The target is a GrpB family protein from Bacillota, and the sequence may cover only one domain of it.

Target sequence: MRKVQVVPYQKDWPDAFYRERENIQQILGEQCIRVSHIGSTAIPEMAAKPVIDILVEVVDINETDQYNDLFAKLEYIACGENGIPGRRFFMKGVDDRTHHIHTFQTGDPHIFRHLAFRDYLIHHAEDASRYMKQKQVLAQLYPYNINQYIKGKDGFIKELEKKALAWYKNRSC

Starting binder: QRPSLERRMRFLFAAYFAWSESGPAEREELRARFEALFDTFTPEEQELFLERAAEAYAESLNNR

Backbone model:
Amino acid sequence: MRKVQVVPYQKDWPDAFYRERENIQQILGEQCIRVSHIGSTAIPEMAAKPVIDILVEVVDINETDQYNDLFAKLEYIACGENGIPGRRFFMKGVDDRTHHIHTFQTGDPHIFRHLAFRDYLIHHAEDASRYMKQKQVLAQLYPYNINQYIKGKDGFIKELEKKALAWYKNRSC
Amino acid sequence: QRPSLERRMRFLFAAYFAWSESGPAEREELRARFEALFDTFTPEEQELFLERAAEAYAESLNNR
């Protein structure tokens, strides 16, 4: 079982994102609409697994596959949809996992869900602290069972997604 | 020198996903390429690959 390590927020995580954004933009060229830092490493002061999650918005998701060999030169594994229709998922590393890329066609609702979740937690310190503590407890309970760690987070993630959606709706009003 | 297990696993994952995402025209050839590469791994390494593939799938669905 792969070891689960939840570490304190690292101030160099934004720089790690910016370096990969530049590489991704160079690969995708005109297909690339936007590259965003997402997930827990994008939230200041959030303890997280030290894996940089990256959201990529493209013009046409079906045109993404022709770039798989270029991503491979950066040591990314092209994983296809990997369980989410309309996604192209890439991972860098197997046990030494460093980056995840989630690629979606512009207009895909997953784009908003990722950005809203991040932004909600950036602006809601109490819920961010609750989520951080939950992850730390789960990492202590399941240090060598990443599947149970992920399963334990699922209900809390669903709760926070609902709050993030409601928060954005109220802002519009 | 022999590549690290990490690097060998990267190539095995690449072959796996090429096969699993393939269309009908390429599927048999890509399956054979994956199986040939998989068979070069020890039984312990093969079990590790299967475990890591299941973990990566679960992780990719819930990585917030």

Nobody has made or tested any binder described here; the structures are computed, and every effect on binding is a prediction.

The first mutant changed the starting binder, which was the working design at that point. Carrying Glu59→Gln + Asn63→Gly, the binder was predicted to attach far less firmly, so neither substitution was kept. Glu59, on the binder's third helix, had formed salt bridges with the target's Arg2, Lys49 and Arg97. Gln59 kept only a hydrogen bond to Arg97, probably because it is uncharged. In the C-terminal loop, Asn63 had hydrogen-bonded to the target's Asp53 and His102, while Gly63 made only faint contacts.

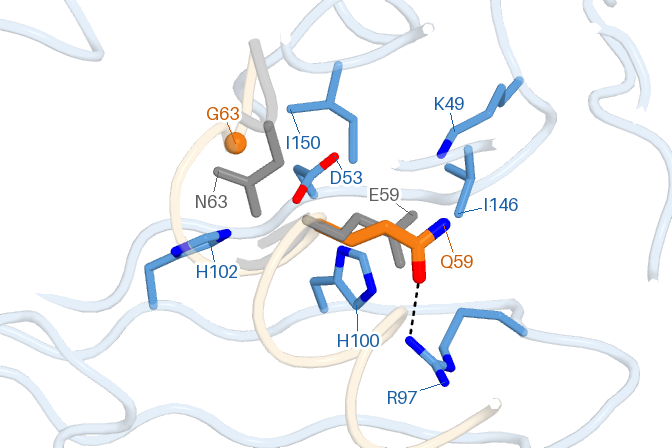
Close-up of Glu59→Gln + Asn63→Gly, with the old side chains in gray, the new ones in orange and target residues including Lys49, Arg97, His102 and Ile150 in blue. These views use one predicted model apiece and draw its polar contacts as dashes; the text follows the consensus of the predictions, so the two can differ.

Owing to Asn62→Pro + Arg64→Gly, the complex was expected to weaken, and the working design stayed as it was. Arg64, in the binder's C-terminal loop, had made a salt bridge with the target's Glu161 and packed against Phe117 and Ile157. Gly64 has no side chain to do either, which may explain part of the loss. At the end of helix 3, Asn62 had touched Ile150 and hydrogen-bonded to its backbone; Pro62 leaned on Ile84 and Arg113 instead.

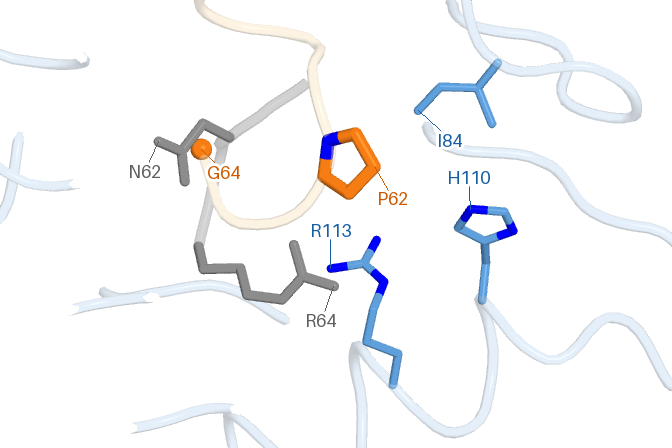
Close-up of Asn62→Pro + Arg64→Gly, with the old binder laid onto the new pose and the target's Ile84, His110 and Arg113 drawn.

Introduced into this binder, Phe17→Met + Glu21→Trp was a predicted setback for binding, and both were dropped. Phe17 sits on helix 1 and packed on the target's Ile77, Ala78 and Cys79; Met17 lost Ala78. Further along the helix, Trp21 actually gained contacts, with Asp65, Glu81 and Arg88 joining Gly80. More contact did not mean a better prediction here. One possible reason is that Met lacks the aromatic ring Phe17 offered.

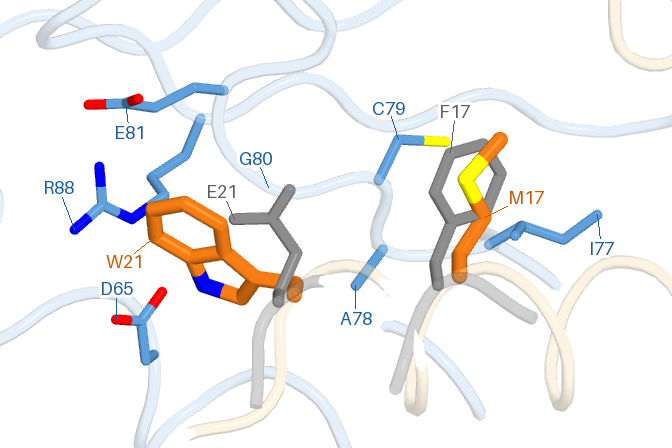
Close-up of Phe17→Met + Glu21→Trp beside the target's Asp65, Ile77, Ala78, Cys79, Gly80, Glu81 and Arg88.

Carrying Phe17→Leu + Ser60→Ile, the binder was predicted to attach much less firmly, and the working design did not change. Ser60, on helix 3, had hydrogen-bonded to the target's Asn82 and Arg87 and packed on Phe89. Ile60 has no polar side-chain group to replace those side-chain hydrogen bonds, a plausible contributor. Beyond that, the model could not place this mutant reliably, so there are no new contacts to compare.

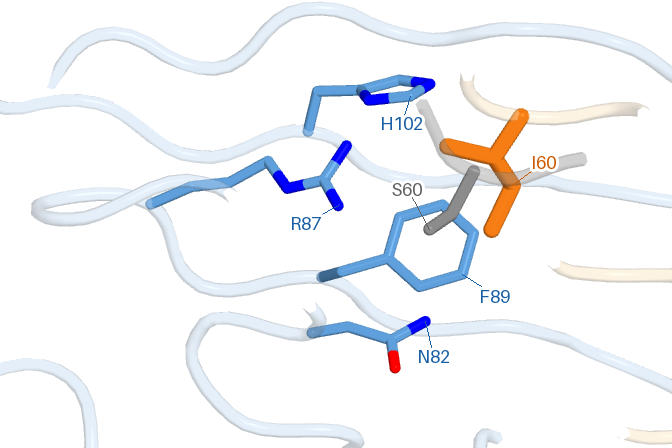
Close-up of Ser60→Ile, with the variant laid onto the earlier design's pose and the target's Asn82, Arg87, Phe89 and His102 drawn.

Owing to Arg10→Asn + Asn63→Thr, the complex was modelled as weaker, and neither substitution went forward. Arg10, on helix 1, had packed on the target's Glu75 and Ile77. Asn10 only grazed Ile77 and Val94, perhaps because it is so much shorter. Thr63 still packed on His102 but gave up the hydrogen bonds to Asp53 and His102. The binder's Glu6 also lost some of its hold on Val94 and Asp95.

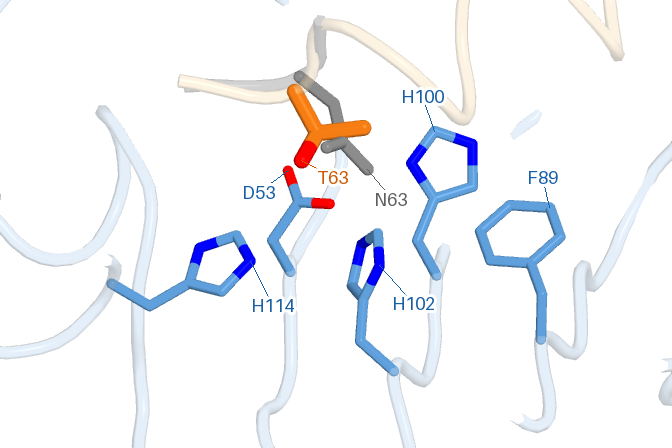
Close-up of Asn63→Thr near the target's Asp53, Phe89, His100, His102 and His114.

Introduced into this binder, Arg10→Trp + Ala14→Leu was a predicted improvement for binding, so both were carried into the working design. Trp10 kept Arg10's packing on the target's Glu75 and Ile77 and added a hydrogen bond to the backbone of Glu75. One turn along helix 1, Ala14 had hardly met Ile77, whereas Leu14 packed on it. The larger nonpolar surface facing Ile77 is a likely reason, though the two were never tried separately.

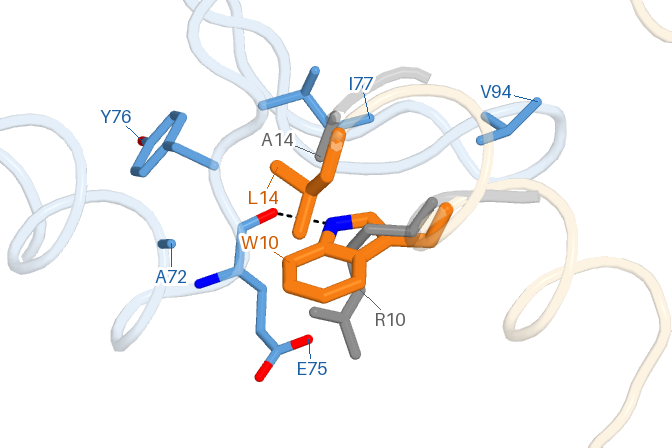
Close-up of Arg10→Trp + Ala14→Leu, with the target's Ala72, Glu75, Tyr76, Ile77 and Val94 drawn.

Carrying Glu55→Arg + Ala58→Ile, the binder was expected to attach far less firmly, and the working design was left alone. Both positions are on helix 3. Ile58 gained packing on the target's Asn147 and Ile150, and Arg55 still packed on Ile146, as Glu55 had. However, Arg55 also brought a positive charge close to the target's Arg2, and that repulsion may have contributed to the drop.

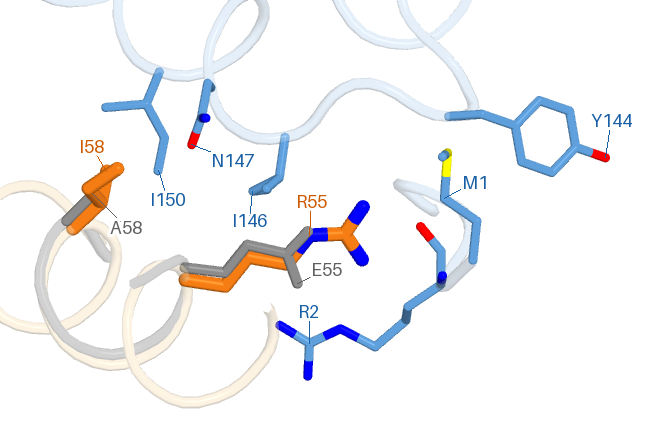
Close-up of Glu55→Arg + Ala58→Ile around the target's Met1, Arg2, Tyr144, Ile146, Asn147 and Ile150.

Owing to Phe13→Leu + Asn63→Asp, the complex was predicted to stay about as strong as before; the working design was kept. Phe13, on helix 1, had packed on the target's Ile77, Met91 and Val94. Leu13 lost only Met91, and since it is also nonpolar, it may have served nearly as well. Asp63 made no steady contact, giving up the hydrogen bonds to Asp53 and His102 without an evident penalty.

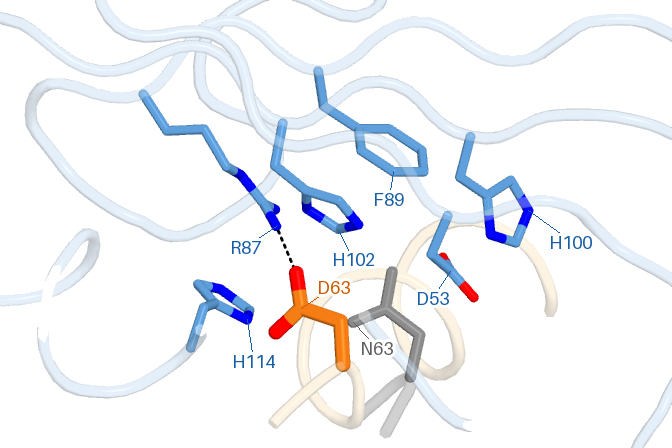
Close-up of Asn63→Asp, with the target's Asp53, Arg87, Phe89, His100, His102 and His114 drawn.

Introduced into this binder, Tyr57→Arg + Arg64→Tyr was a predicted improvement for binding, and both joined the working design. Tyr64 exchanged Arg64's salt bridge with the target's Glu161 for hydrogen bonds to Glu161 and Arg113. It kept the packing on Phe117 and Ile157 and added His114. An aromatic side chain with a polar end probably suits these mixed surroundings. On helix 3, Arg57 only brushed Asn82 and Gly83, where Tyr57 had packed, so its contacts give no clear sign that it helped.

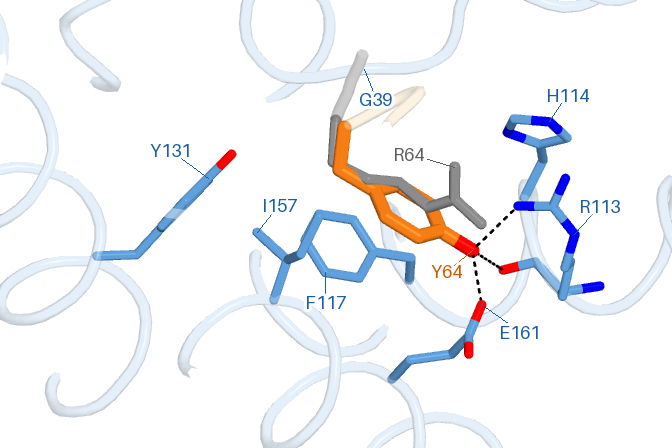
Close-up of Arg64→Tyr beside the target's Gly39, Arg113, His114, Phe117, Tyr131, Ile157 and Glu161.

Carrying Glu28→Pro + Glu51→Gln, the binder was predicted to attach with about equal firmness, and the working design stayed put. Residue 28, on helix 2, had no steady contact with the target before or after. On helix 3, Gln51 still packed on the target's Met1 but lost Glu51's hydrogen bond to that residue's backbone. The preserved packing may have been enough.

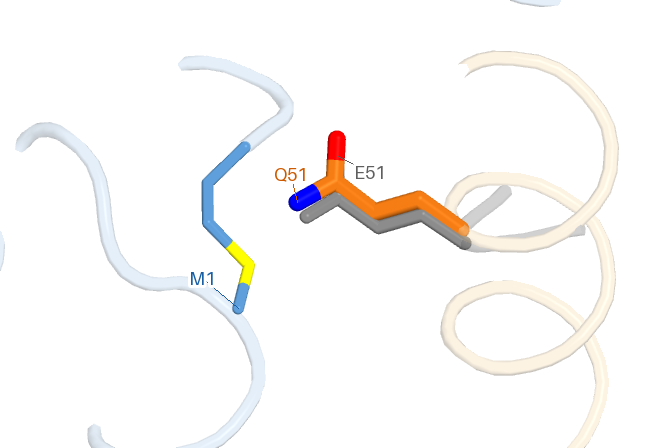
Close-up of Glu51→Gln beside the target's Met1.

Owing to Glu6→Asp + Tyr64→Trp, the complex was expected to weaken, and both were discarded. Glu6, on helix 1, had hydrogen-bonded to the backbone of the target's Val94, Asp95 and Asp96; the shorter Asp6 made none of these bonds. Trp64 still packed on His114, Phe117 and Ile157, but lost Tyr64's hydrogen bonds to Arg113 and Glu161. Either loss could matter, and this mutant cannot separate them.

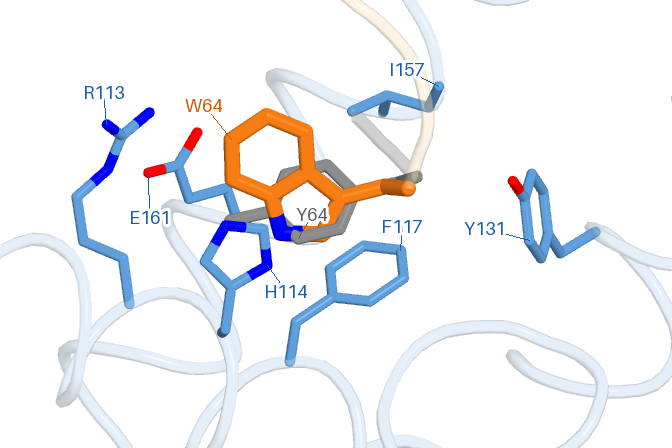
Close-up of Tyr64→Trp, with the target's Arg113, His114, Phe117, Tyr131, Ile157 and Glu161 drawn.

Introduced into this binder, Glu6→Thr + Asn63→Asp was a roughly neutral change for predicted binding, and the working design did not move. Thr6 had no steady contact, so everything Glu6 did along the target's Val94 to Asp96 disappeared. Asp63, meanwhile, formed salt bridges with Arg87 and Arg113 and kept its hydrogen bond to His114. Those new charge pairs may have offset the loss.

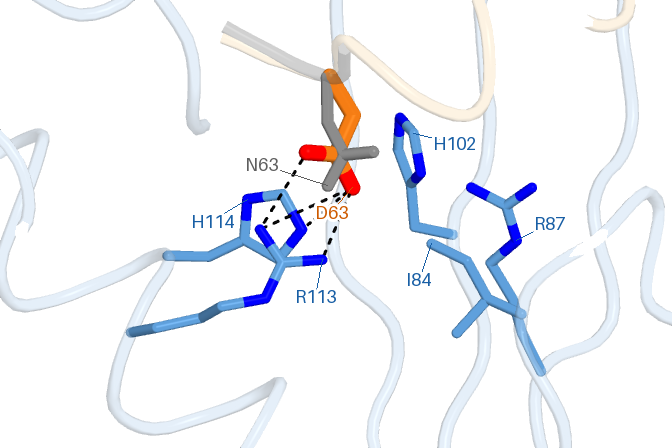
Close-up of Asn63→Asp near the target's Ile84, Arg87, His102, Arg113 and His114.

Carrying Leu61→Ile + Asn62→Pro, the binder was predicted to attach less firmly, so neither was adopted. Both residues are near the end of helix 3. Leu61 had packed on the target's Gly83 and Ile84, but Ile61 barely reached Ile84 and Arg87. Pro62 swapped Asn62's contact with Ile150 for Ile84 and His114. Poorer packing by residue 61 is one possible cause.

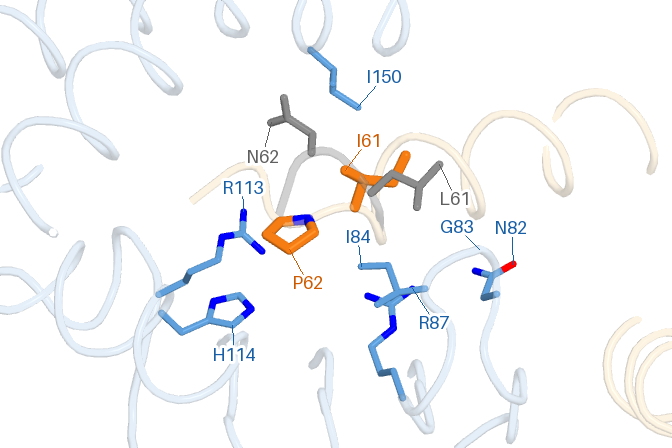
Close-up of Leu61→Ile + Asn62→Pro around the target's Asn82, Gly83, Ile84, Arg87, Arg113, His114 and Ile150.

Owing to Phe13→Tyr + Glu51→Leu, the complex was modelled as weaker, and the working design was retained. Tyr13 still packed on the target's Ile77, Met91 and Val94, but it placed a polar hydroxyl on a side chain with nonpolar neighbors, which may have carried a cost. Leu51 kept its packing on Met1 without the backbone hydrogen bond. Glu6 also lost its contacts with Val94 and its hydrogen bond to the backbone of Asp95.

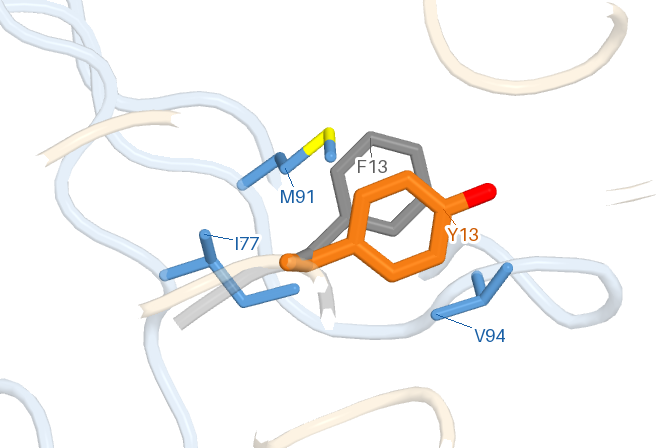
Close-up of Phe13→Tyr beside the target's Ile77, Met91 and Val94.

Introduced into this binder, Glu6→His + Arg52→Trp was a nearly neutral change for predicted binding, and it was not carried forward. His6 packed on the target's Val94 and Asp96 and hydrogen-bonded to Asp96, replacing part of Glu6's network. On helix 3, Trp52 lost Arg52's salt bridge with Asp95 and its packing on Met1 and Arg2, but packed on Val94 and Asp95. Trp's large surface may have made up for the missing charge.

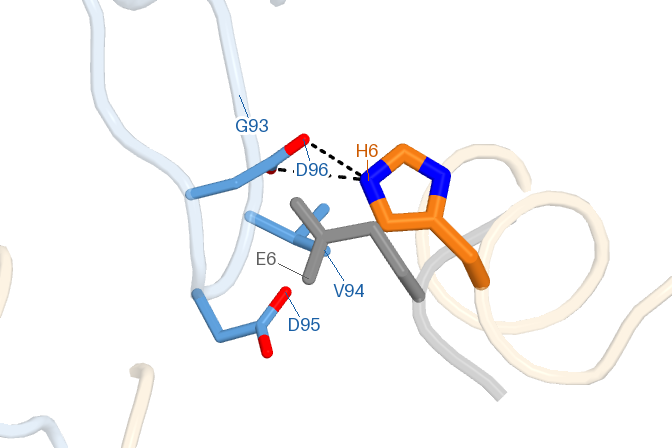
Close-up of Glu6→His beside the target's Gly93, Val94, Asp95 and Asp96.

Carrying Arg7→His + Phe17→Asp, the binder was predicted to attach far less firmly, and the working design stayed unchanged. In it, Arg7 made a salt bridge with the target's Glu75, and Phe17 packed on Ile77, Ala78 and Cys79. A charged Asp is a poor match for that nonpolar patch, a likely part of the problem. No dependable pose came out for this mutant, so its own contacts cannot be described.

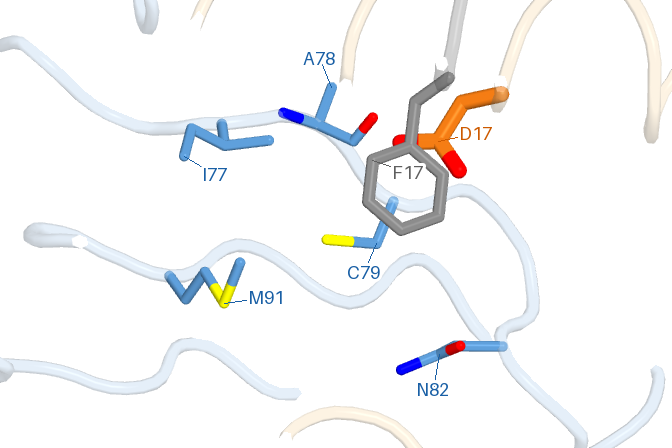
Close-up of Phe17→Asp, with the target's Ile77, Ala78, Cys79, Asn82 and Met91 drawn.

Owing to Glu59→Gln + Leu61→Met, the complex was expected to weaken, and both were rejected. Met61 kept Leu61's packing on the target's Gly83 and Ile84. Gln59 lost all three salt bridges, to Arg2, Lys49 and Arg97, and was left packing on Ile146 and Ile150. The missing negative charge is the more likely cause, though the pair was not split.

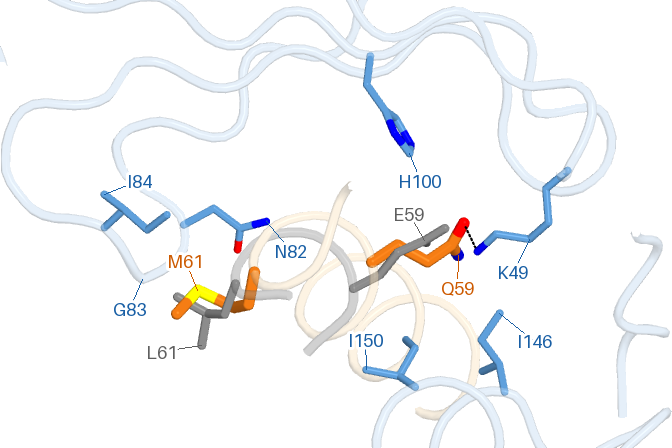
Close-up of Glu59→Gln + Leu61→Met, with the target's Lys49, Asn82, Gly83, Ile84, His100, Ile146 and Ile150 drawn.

Introduced into this binder, Glu6→Tyr + Arg57→Thr was a predicted setback for binding, and the working design held. Tyr6 packed on the target's Val94 and Asp96 and hydrogen-bonded to Asp96, much as His6 had. Thr57 gained packing and a hydrogen bond with Asn82. These contacts do not explain the decline.

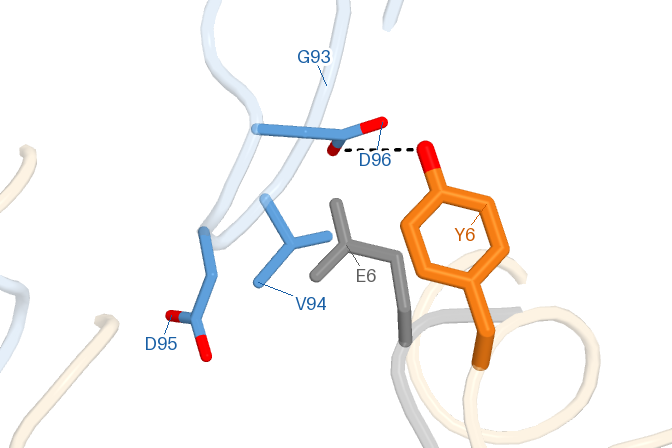
Close-up of Glu6→Tyr beside the target's Gly93, Val94, Asp95 and Asp96.

Carrying Asn62→Tyr + Tyr64→Glu, the binder was predicted to attach less firmly, and neither was kept. Tyr62 gained contacts, packing on the target's Ile150, Asp154 and Ile157 and hydrogen-bonding to Asp154. Glu64 formed salt bridges with Lys135 and Lys153, but lost Tyr64's packing on His114, Phe117 and Ile157. With no aromatic ring, Glu64 may simply have fitted this site less well.

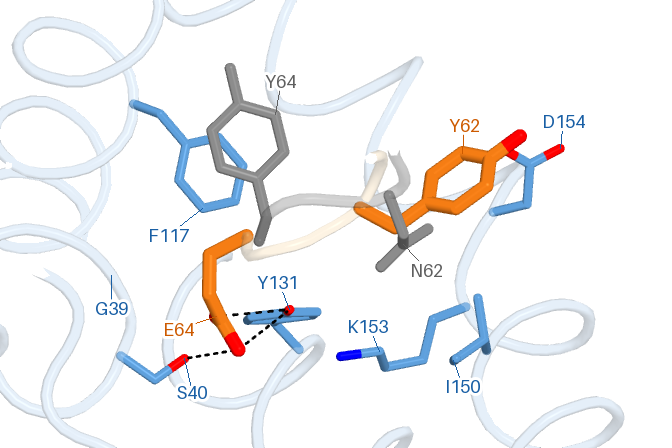
Close-up of Asn62→Tyr + Tyr64→Glu around the target's Gly39, Ser40, Phe117, Tyr131, Ile150, Lys153 and Asp154.

The best design overall was therefore the working design carrying Arg10→Trp, Ala14→Leu, Tyr57→Arg and Arg64→Tyr, predicted to bind far better than the starting binder.

Final binder: QRPSLERRMWFLFLAYFAWSESGPAEREELRARFEALFDTFTPEEQELFLERAAEARAESLNNY

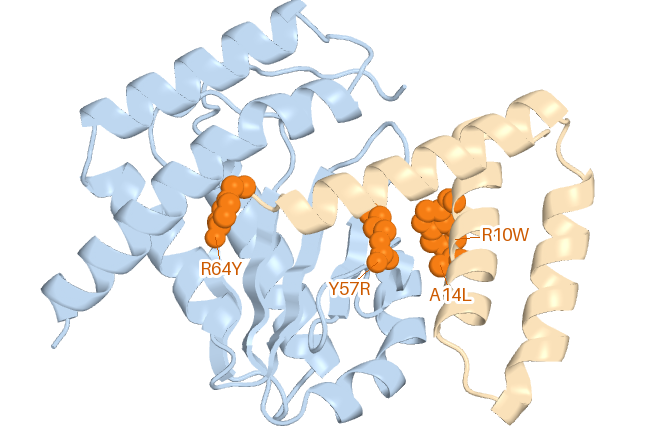
The whole final complex, with the target in pale blue, the binder in pale orange and the side chains that differ from the start as orange spheres.

So what does this target seem to want? On the binder's helix 1, the predictions favor a nonpolar face against the target's Ile77, Ala78, Cys79, Met91 and Val94. Keep Phe at 17: Met, Leu and Asp all appeared in weaker mutants, each alongside another substitution. Position 13 should stay nonpolar, with Phe or Leu. Trp10 and Leu14 are favored as a pair, with their separate shares unknown.

On helix 3, keep Glu59 to face the target's Arg2, Lys49 and Arg97; both mutants with Gln there declined. Asn62 also looks worth keeping, since Pro (twice) and Tyr came with losses. Leu61 is a reasonable default, and Ser60 suits its polar neighbors, though the evidence for both is thinner. Avoid adding positive charge at 55, near the target's Arg2.

In the C-terminal loop, Tyr64 is the favored choice: it can pack on His114, Phe117 and Ile157 while hydrogen-bonding to Arg113 and Glu161. Gly, Trp and Glu all came with weaker predictions.

Other positions look more forgiving. Thr or His at 6, Asp at 63 and Gln at 51 each appeared in mutants that held level, though their partners may have masked small effects. Finally, don't judge by contact count alone: several substitutions gained contacts in mutants that were still predicted to bind less well.